# Tuning a nanobody against a bacterial cupin domain-containing protein

The target is a bacterial cupin domain-containing protein: MTLPEHPTFTGRVSARALRVADGDSRLVAYEVTFAAEARTHWHTHPHGQLLLVTAGVARVQLEGAPVAELGPGDSLWIPPAARHWHGAAPAGPMTHIAMQEAAADGATVTWSEPVSDTTYHHDERSTPSKGSP

The starting nanobody, numbered sequentially like the target, is: EVQLQESGGGLVQAGGSLRLSCAASGSTSNIASMGWYRQAPGKQREVVAVIRNDGIIYYVDSVKGRFTISRDNAKNTVYLQMNSLKPEDTAVYYCNVKIEDFFGTQEWGKGTLVTVSS

The predicted pose of the binder on its target:
């Protein structure tokens, strides 16, 4: 499903809910597809976020760390309160499952500024392992 | 788009009561929770009470036993009954809704001032 343009994303993104918070479980999970170069703004999650890439190549960055690329089967844990962004690499679309825990008041995310093209394309020559930040 | 219309704020003596109301209108089909936050001068906005669609309720400790949140689902309206008010409850109270979507969308009211005099 293609979502409308949203002010907290750059480029086209579509998403399908896999789980919403219900009863005692605050687990929230979405399958999300990004068009090439589409990405979130910088943001944080109150209880962290697990990303699992299922297709294409993701670009991900925690503030203060190099941009990393993740392929299908790779996962990344993003700690609570860590500023980060994620999206598709330039070569094509990317799909990942995004999983997080809603806070007791229901909050899942705090959005910040857009990710500039300069930040998005920055290559710091890191050699990430599977599951690395 | 969700629009929020708050009412019920005002000036009250310590020990008194007020009832806040907030009606949600517009695209309300995916509202996941409704609630109240407050901001006193010089302080950060803090949660007061939230009610989820599944009926689960959250209160900040400082209001438990004094405040009651409730929701009329047919009207998409949330209420906050505030009893035994104290001067430290003085703040602007904001209605909040959270939308069930990937973006974590929230909508905020303009706020209503509650002043509790000693």
């Amino acid at each position: 499903m293609t979502l409308p343009e949203h002010p907290t994303f750059t480029g086209r993104v579509s998403a399908r809910a896999l789980r919403v918070a219900d009863g005692d479980s605050r687990l929230v999970a979405y399958e999300v597809t990004f068009a090439a170069e589409a990405r979130t703004h910088w943001h944080t999650h109150p209880h962290g976020q697990l990303l699992l890439v299922t297709a294409g190549v993701a670009r991900v960055q925690l503030e203060g760390a190099p941009v990393a690329e993740l392929g299908p089967g790779d996962s990344l844990w993003i700690p609570p309160a860590a500023r980060h962004w994620h999206g598709a690499a330039p070569a094509g679309p990317m799909t990942h499952i995004a999983m997080q825990e809603a806070a007791a008041d229901g909050a899942t995310v705090t959005w910040s500024e857009p990710v500039s093209d300069t930040t998005y394309h920055h290559d710091e020559r890191s050699t990430p392992s599977k599951g690395s930040p | 788009e969700v629009q929020l219309q708050e009412s019920g704020g005002g000036l009250v003596q310590a020990g008194g009561s007020l009832r806040l109301s907030c009606a949600a209108s517009g695209s309300t089909s995916n509202i996941a929770s409704m609630g109240w936050y407050r901001q006193a001068p010089g302080k950060q906005r803090e949660v007061v009470a939230v009610i989820r669609n599944d009926g689960i309720i959250y209160y900040v400790d400082s209001v438990k036993g004094r405040f009651t949140i409730s929701r009329d689902n047919a009207k998409n309206t949330v209420y906050l009954q505030m009893n035994s008010l104290k001067p430290e409850d003085t703040a602007v109270y904001y209605c909040n809704v959270k939308i069930e979507d990937f973006f974590g969308t929230q909508e905020w009211g303009k706020g209503t001032l509650v002043t509790v005099s000693s």

All structures and binding effects here are computed rather than measured, so they may be mistaken.

## 1. Lys98Asn

In the computational screen, Lys98Asn is predicted to weaken binding greatly. The binder's Lys98, in CDR3, hydrogen-bonds to the backbone of target Asp105 and lies against Gly106 and Ala107. The mutant has no reliable docked structure. Asparagine is shorter and uncharged, so it probably cannot serve this acidic loop as lysine does.

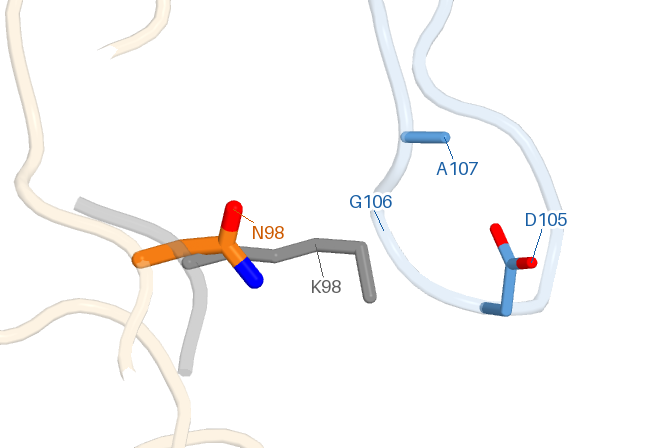
Lys98Asn beside target Asp105, Gly106 and Ala107, with the old side chain gray, the new one orange and target residues blue. Each close-up shows one of several predicted models, with close polar atoms joined by dashes; the discussion ignores those that don't recur across predictions.

## 2. Asp101Thr

Between the baseline (the best design so far) and Asp101Thr, the better predicted binder is the baseline, by far. The binder's Asp101 hydrogen-bonds to target Tyr30 through its backbone, and the mutant cannot be placed with confidence. Threonine has the same backbone atoms, so aspartate may matter for the shape of CDR3.

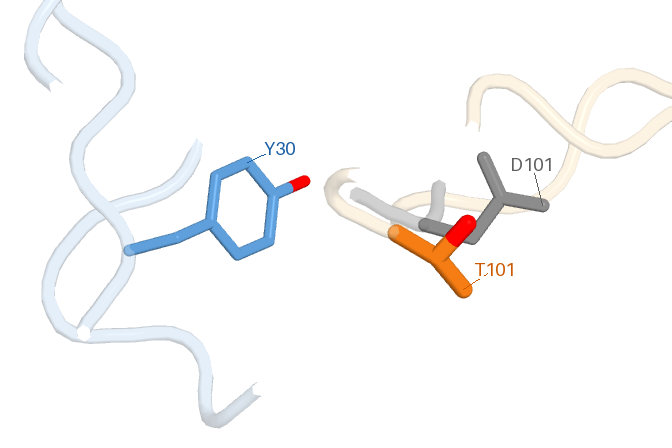
Asp101Thr beside target Tyr30.

## 3. Asp101Tyr + Phe103Tyr

With Asp101Tyr + Phe103Tyr, the complex is expected to form less readily. The binder's Tyr103 keeps phenylalanine's contacts with target His6 and Phe9 and its backbone bond to Trp111. Tyr101 rests on target Val20, Tyr30 and Thr108, and its backbone bond moves from Tyr30 to Thr108.

Elsewhere, binder Arg52 gains target Ala21, but Lys98 loses its hydrogen bond and Glu100 leaves target Val20. The new ring at 101 may displace its neighbors, though the two replacements cannot be judged separately.

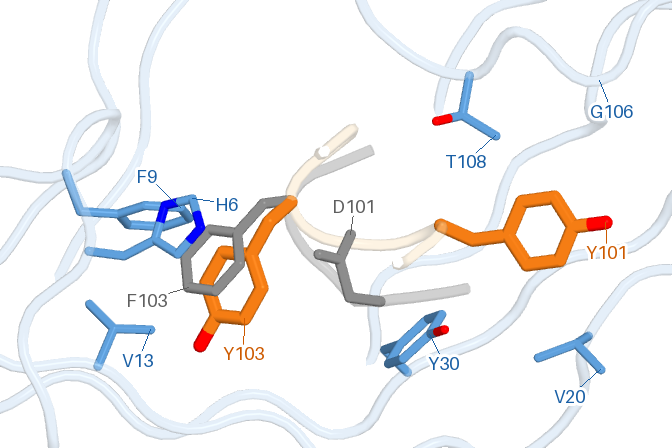
Asp101Tyr + Phe103Tyr among target His6, Phe9, Val20, Tyr30 and Thr108.

## 4. Tyr58Trp

The Tyr58Trp mutant binds much worse in the model. The binder's Tyr58, in CDR2, sits against target Ala104 and Asp105, while tryptophan yields no dependable pose. Its double ring is plausibly too large for that spot.

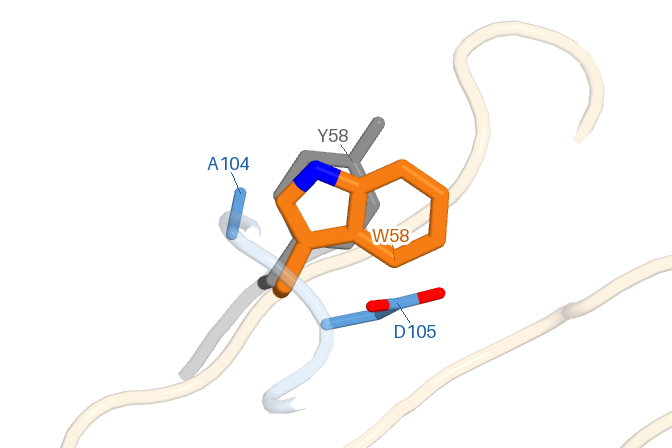
Tyr58Trp beside target Ala104 and Asp105.

## 5. Gly104Val

Try Gly104Val, and predicted binding drops sharply. The binder's Gly104, in CDR3, only grazes target Thr108 and Val109, yet valine leaves the docking uncertain. Glycine needs little room and permits backbone angles that branched residues resist, and either property could matter here.

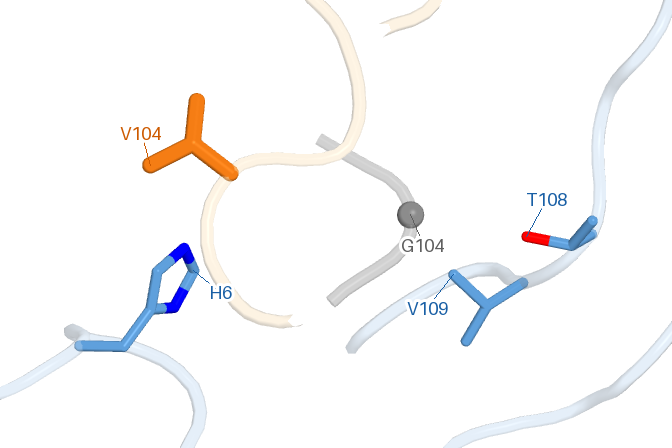
Gly104Val laid onto the earlier design's pose, near target His6, Thr108 and Val109.

## 6. Phe102Ile

Carrying Phe102Ile, the nanobody is predicted to be a stronger binder, and this becomes the baseline. Like phenylalanine, the binder's Ile102 nestles against target Phe9, Ala15, Tyr30 and Val32. Binder Arg52 also picks up target Ala21. With the same partners at 102, the contacts explain little, but a compact aliphatic side chain may fit this hydrophobic patch more comfortably.

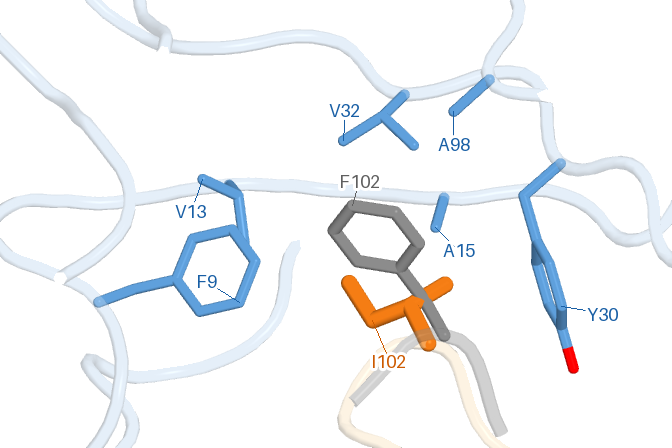
Phe102Ile among target Phe9, Ala15, Tyr30 and Val32.

## 7. Val50Phe

The screen predicts that Val50Phe weakens binding. The binder's Val50, in CDR2, touches target Asp105, and phenylalanine reaches Ala104 too. Binder Ser33 and Arg52 gain hydrogen bonds to that loop's backbone.

However, binder Val47, Arg52 and Ile56 lose their packing against target Asp105, Ala21 and Gly23, respectively, and Arg52 approaches the like-charged target Arg26. The added bulk seems to shift CDR2 at a net cost.

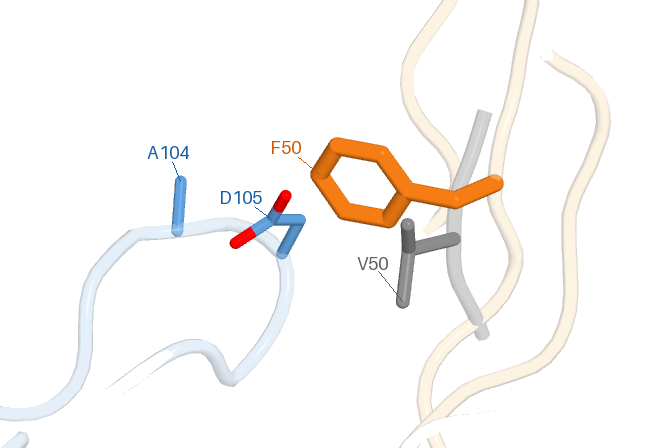
Val50Phe beside target Ala104 and Asp105.

## 8. Tyr58Phe

Of the baseline and Tyr58Phe, neither is clearly the better predicted binder, so tyrosine stays. The binder's Phe58 meets target Ala104 and Asp105 just as tyrosine does. This suggests that the single ring does the work and the hydroxyl adds little.

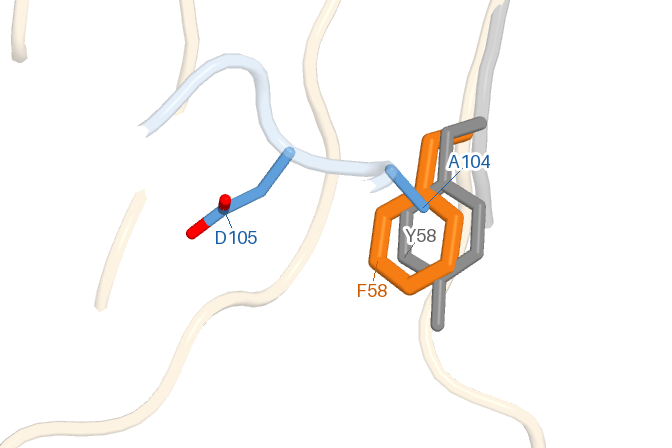
Tyr58Phe beside target Ala104 and Asp105.

## 9. Lys98Thr

If the binder takes on Lys98Thr, the complex is expected to form far less readily. Lysine's contacts with target Asp105, Gly106 and Ala107 give way to an unresolved binding mode. Like asparagine, threonine is short and neutral, which again points to a need for length, positive charge or both.

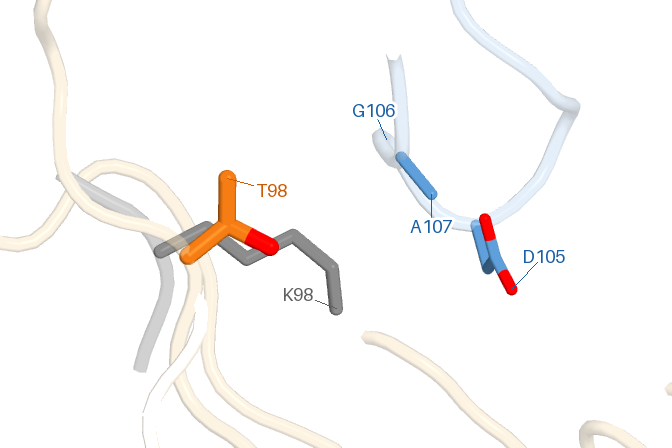
Lys98Thr beside target Asp105, Gly106 and Ala107.

## 10. Val50Ile + Gln106Asp

The Val50Ile + Gln106Asp mutant is modelled as binding much worse. The binder's Ile50 still touches target Asp105, while its Asp106, in CDR3, loses glutamine's faint contact with target Ala107. As with Val50Phe, packing by binder Val47, Arg52 and Ile56 is lost, and Arg52 nears target Arg26. That recurrence hints at crowding around position 50, but the new negative charge could also contribute.

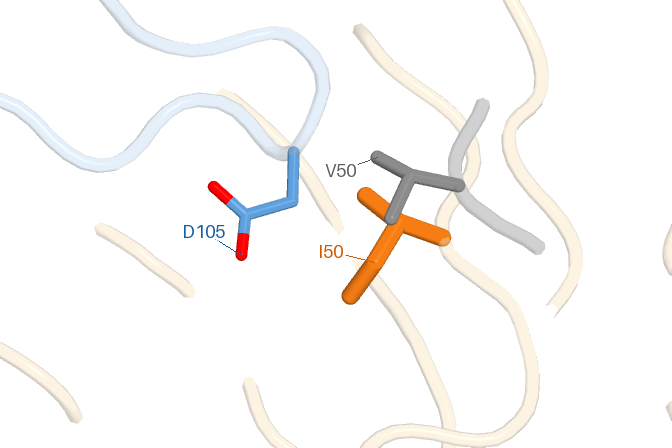
The Val50Ile replacement beside target Asp105.

## 11. Arg52Leu

With Arg52Leu in place, binding falls, per the model. The binder's Arg52 lies against target Ala21 and hydrogen-bonds to the Gly23 backbone. Leucine cannot make that side-chain bond and only brushes target Arg26 and residues 104 to 106. Binder Asp54 gains a salt bridge with target Arg26, while Val47 loses target Asp105. The salt bridge apparently does not make up for the losses.

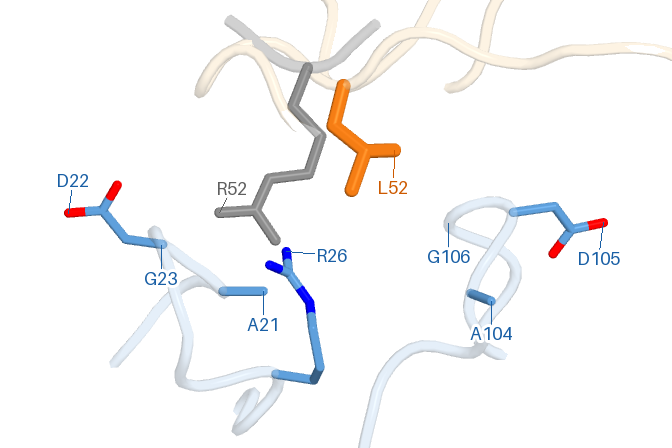
Arg52Leu near target Ala21, Gly23, Arg26 and Asp105.

## 12. Phe103Tyr + Thr105Asp

Carrying Phe103Tyr + Thr105Asp, the nanobody probably binds more strongly, per the model, and both replacements join the baseline. The binder's Tyr103 retains target His6, Phe9 and the backbone bond to Trp111, giving up phenylalanine's contact with Leu3.

The binder's Thr105 hardly reaches target His6, whereas aspartate presses against it and forms a hydrogen bond. A carboxylate is a good partner for histidine, making this an attractive explanation, but neither replacement is tested alone.

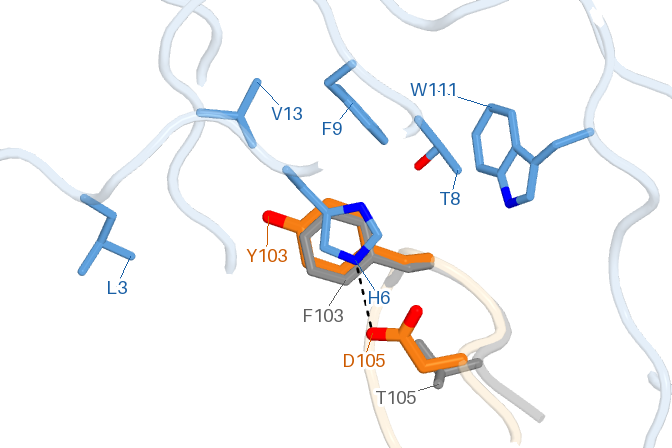
Phe103Tyr + Thr105Asp near target Leu3, His6, Phe9 and Trp111.

## 13. Asp54Glu + Glu100Gly

In the screen, Asp54Glu + Glu100Gly is predicted to weaken binding severely. The binder's Asp54 hydrogen-bonds to the backbone of target Gly23, despite the like-charged Asp22 nearby. Its Glu100 covers target Val20 and hydrogen-bonds to Tyr30. No trustworthy pose emerges for the mutant. Glycine removes a working side chain and glutamate lengthens another, so either could be responsible.

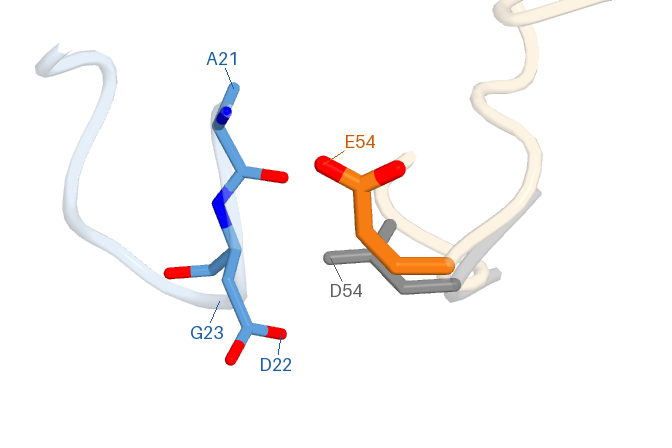
Asp54Glu laid onto the earlier design's pose, near target Ala21, Asp22 and Gly23.

## 14. Asp101Leu

Of the baseline and Asp101Leu, the computed comparison strongly favors the baseline. The binder's Asp101 now only skims target Tyr30, yet leucine leaves the complex without a well-defined arrangement. So light a contact cannot explain this, and a role in shaping the loop remains plausible.

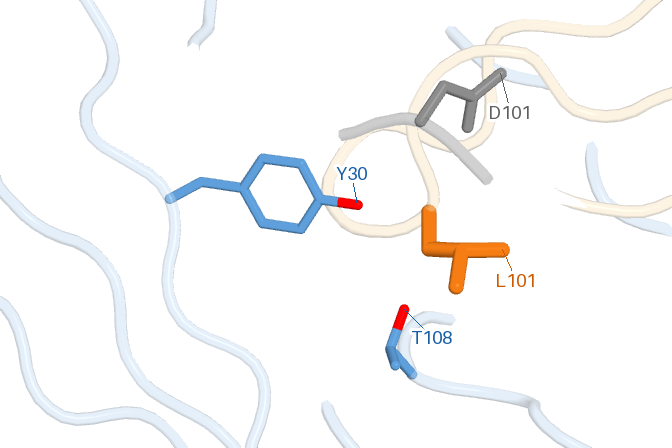
Asp101Leu near target Tyr30 and Thr108.

## 15. Asp101Thr

If the current baseline undergoes Asp101Thr, the complex is expected to form much less readily. This time a pose holds, with threonine grazing target Tyr30 as aspartate does. Binder Tyr58 loses its contact with target Asp105, and Lys98 loses its bond to that residue's backbone. The effect seems to spread beyond position 101, though these losses may not account for its size.

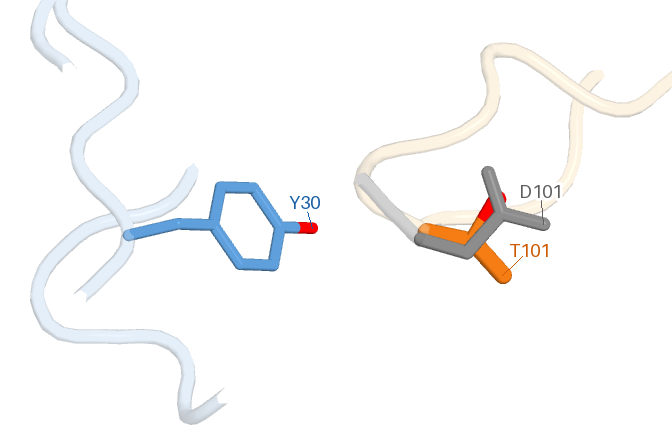
Asp101Thr next to target Tyr30.

## 16. Ser33Thr

The Ser33Thr mutant is predicted to bind better and becomes the baseline. The binder's Ser33, in CDR1, has no consistent target contact, while threonine lightly touches target Asp105 and Gly106. Its extra methyl may fill a small gap. Binder Lys98 loses its hydrogen bond here too, so that bond appears dispensable, and the contacts do not fully explain the gain.

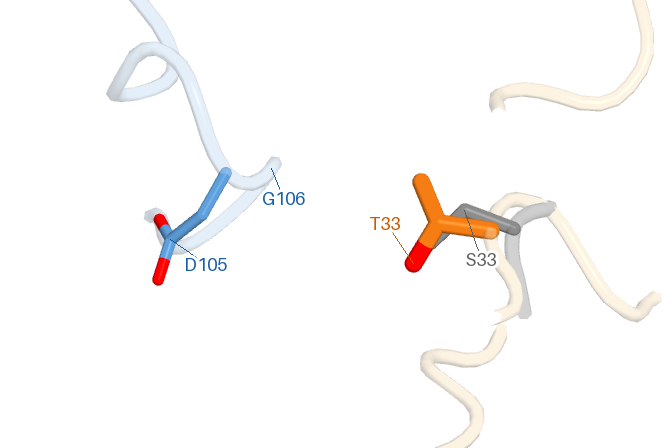
Ser33Thr beside target Asp105 and Gly106.

## 17. Asp101Gly + Tyr103Asn

Try Asp101Gly + Tyr103Asn, and modelled binding drops steeply. The binder's Gly101 makes a backbone bond to target Tyr30, which aspartate only skims. Asn103 keeps tyrosine's partners and adds hydrogen bonds to target His6 and Thr8, while Ile102 regains target Phe9. These richer contacts do not explain the outcome. A floppier loop or the loss of aromatic surface might.

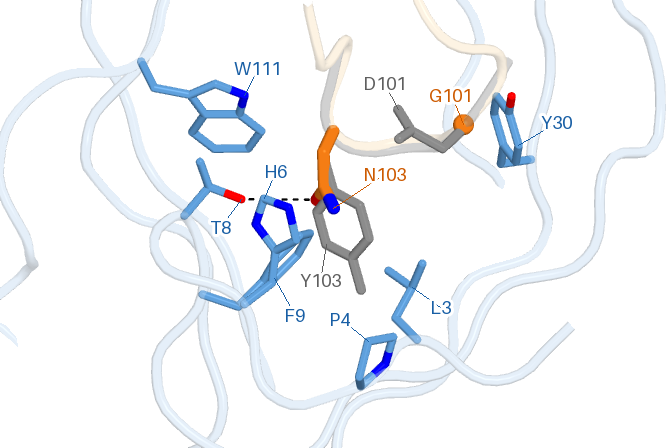
Asp101Gly + Tyr103Asn near target His6, Thr8, Phe9, Tyr30 and Trp111.

## 18. Tyr58Phe + Gly104Ile

Carrying Tyr58Phe + Gly104Ile, the nanobody is predicted to be a far weaker binder. In the baseline, binder Tyr58 rests on target Ala104, and Gly104 lightly meets target Thr108 and Val109. The mutant cannot be docked convincingly. Since Tyr58Phe alone is neutral on an earlier baseline and Gly104Val is very costly, the branched residue at 104 is the likelier cause.

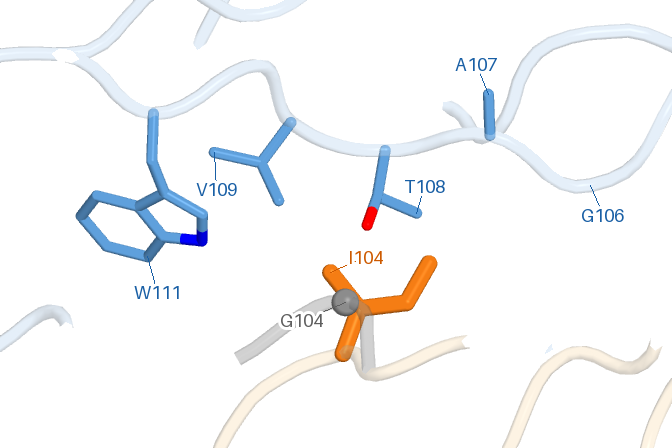
Gly104Ile laid onto the earlier design's pose, near target Thr108, Val109 and Trp111.

## The resulting design

The best design carries Ser33Thr + Phe102Ile + Phe103Tyr + Thr105Asp. It is predicted to bind far better than the start, with a confidently modelled interface.

Its sequence is: EVQLQESGGGLVQAGGSLRLSCAASGSTSNIATMGWYRQAPGKQREVVAVIRNDGIIYYVDSVKGRFTISRDNAKNTVYLQMNSLKPEDTAVYYCNVKIEDIYGDQEWGKGTLVTVSS

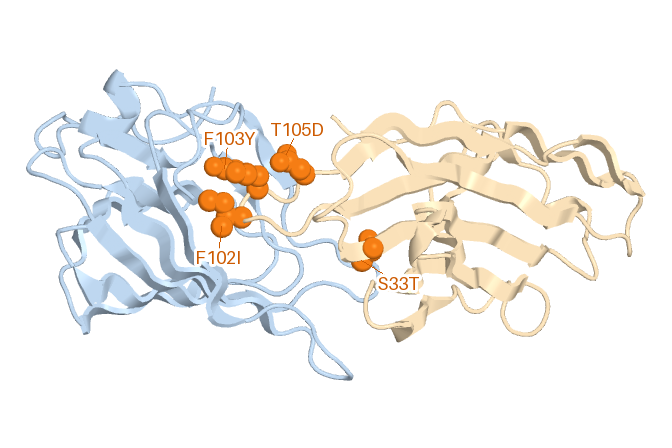
The whole final complex, with the target pale blue, the binder pale orange and side chains that differ from the start as orange spheres.

## What the predictions favor

In CDR3, the predictions favor a compact hydrophobe, Ile102, against target Ala15, Tyr30 and Val32, with Glu100 bonding to Tyr30 alongside. At target His6 and Phe9, they favor the binder's aromatic Tyr103 together with its Asp105, which hydrogen-bonds to His6.

The target loop from Ala104 to Ala107 is held by binder Tyr37, which hydrogen-bonds to target Asp105, and by Val47 and Val50. It also appears to want a single aromatic ring at binder position 58, a long, positive Lys98 and a small Thr33. The target's Ala21 to Gly23 loop suits hydrogen-bonding side chains, with binder Arg52 and Asp54 engaging its backbone and Ile56 packing beside them.

The predictions argue against extra bulk at binder positions 50 and 58, short neutral residues at 98 and leucine at 52. They also favor keeping the binder's Asp101 and Gly104. Both make little contact with the target, yet every mutant that replaces either is predicted to bind worse.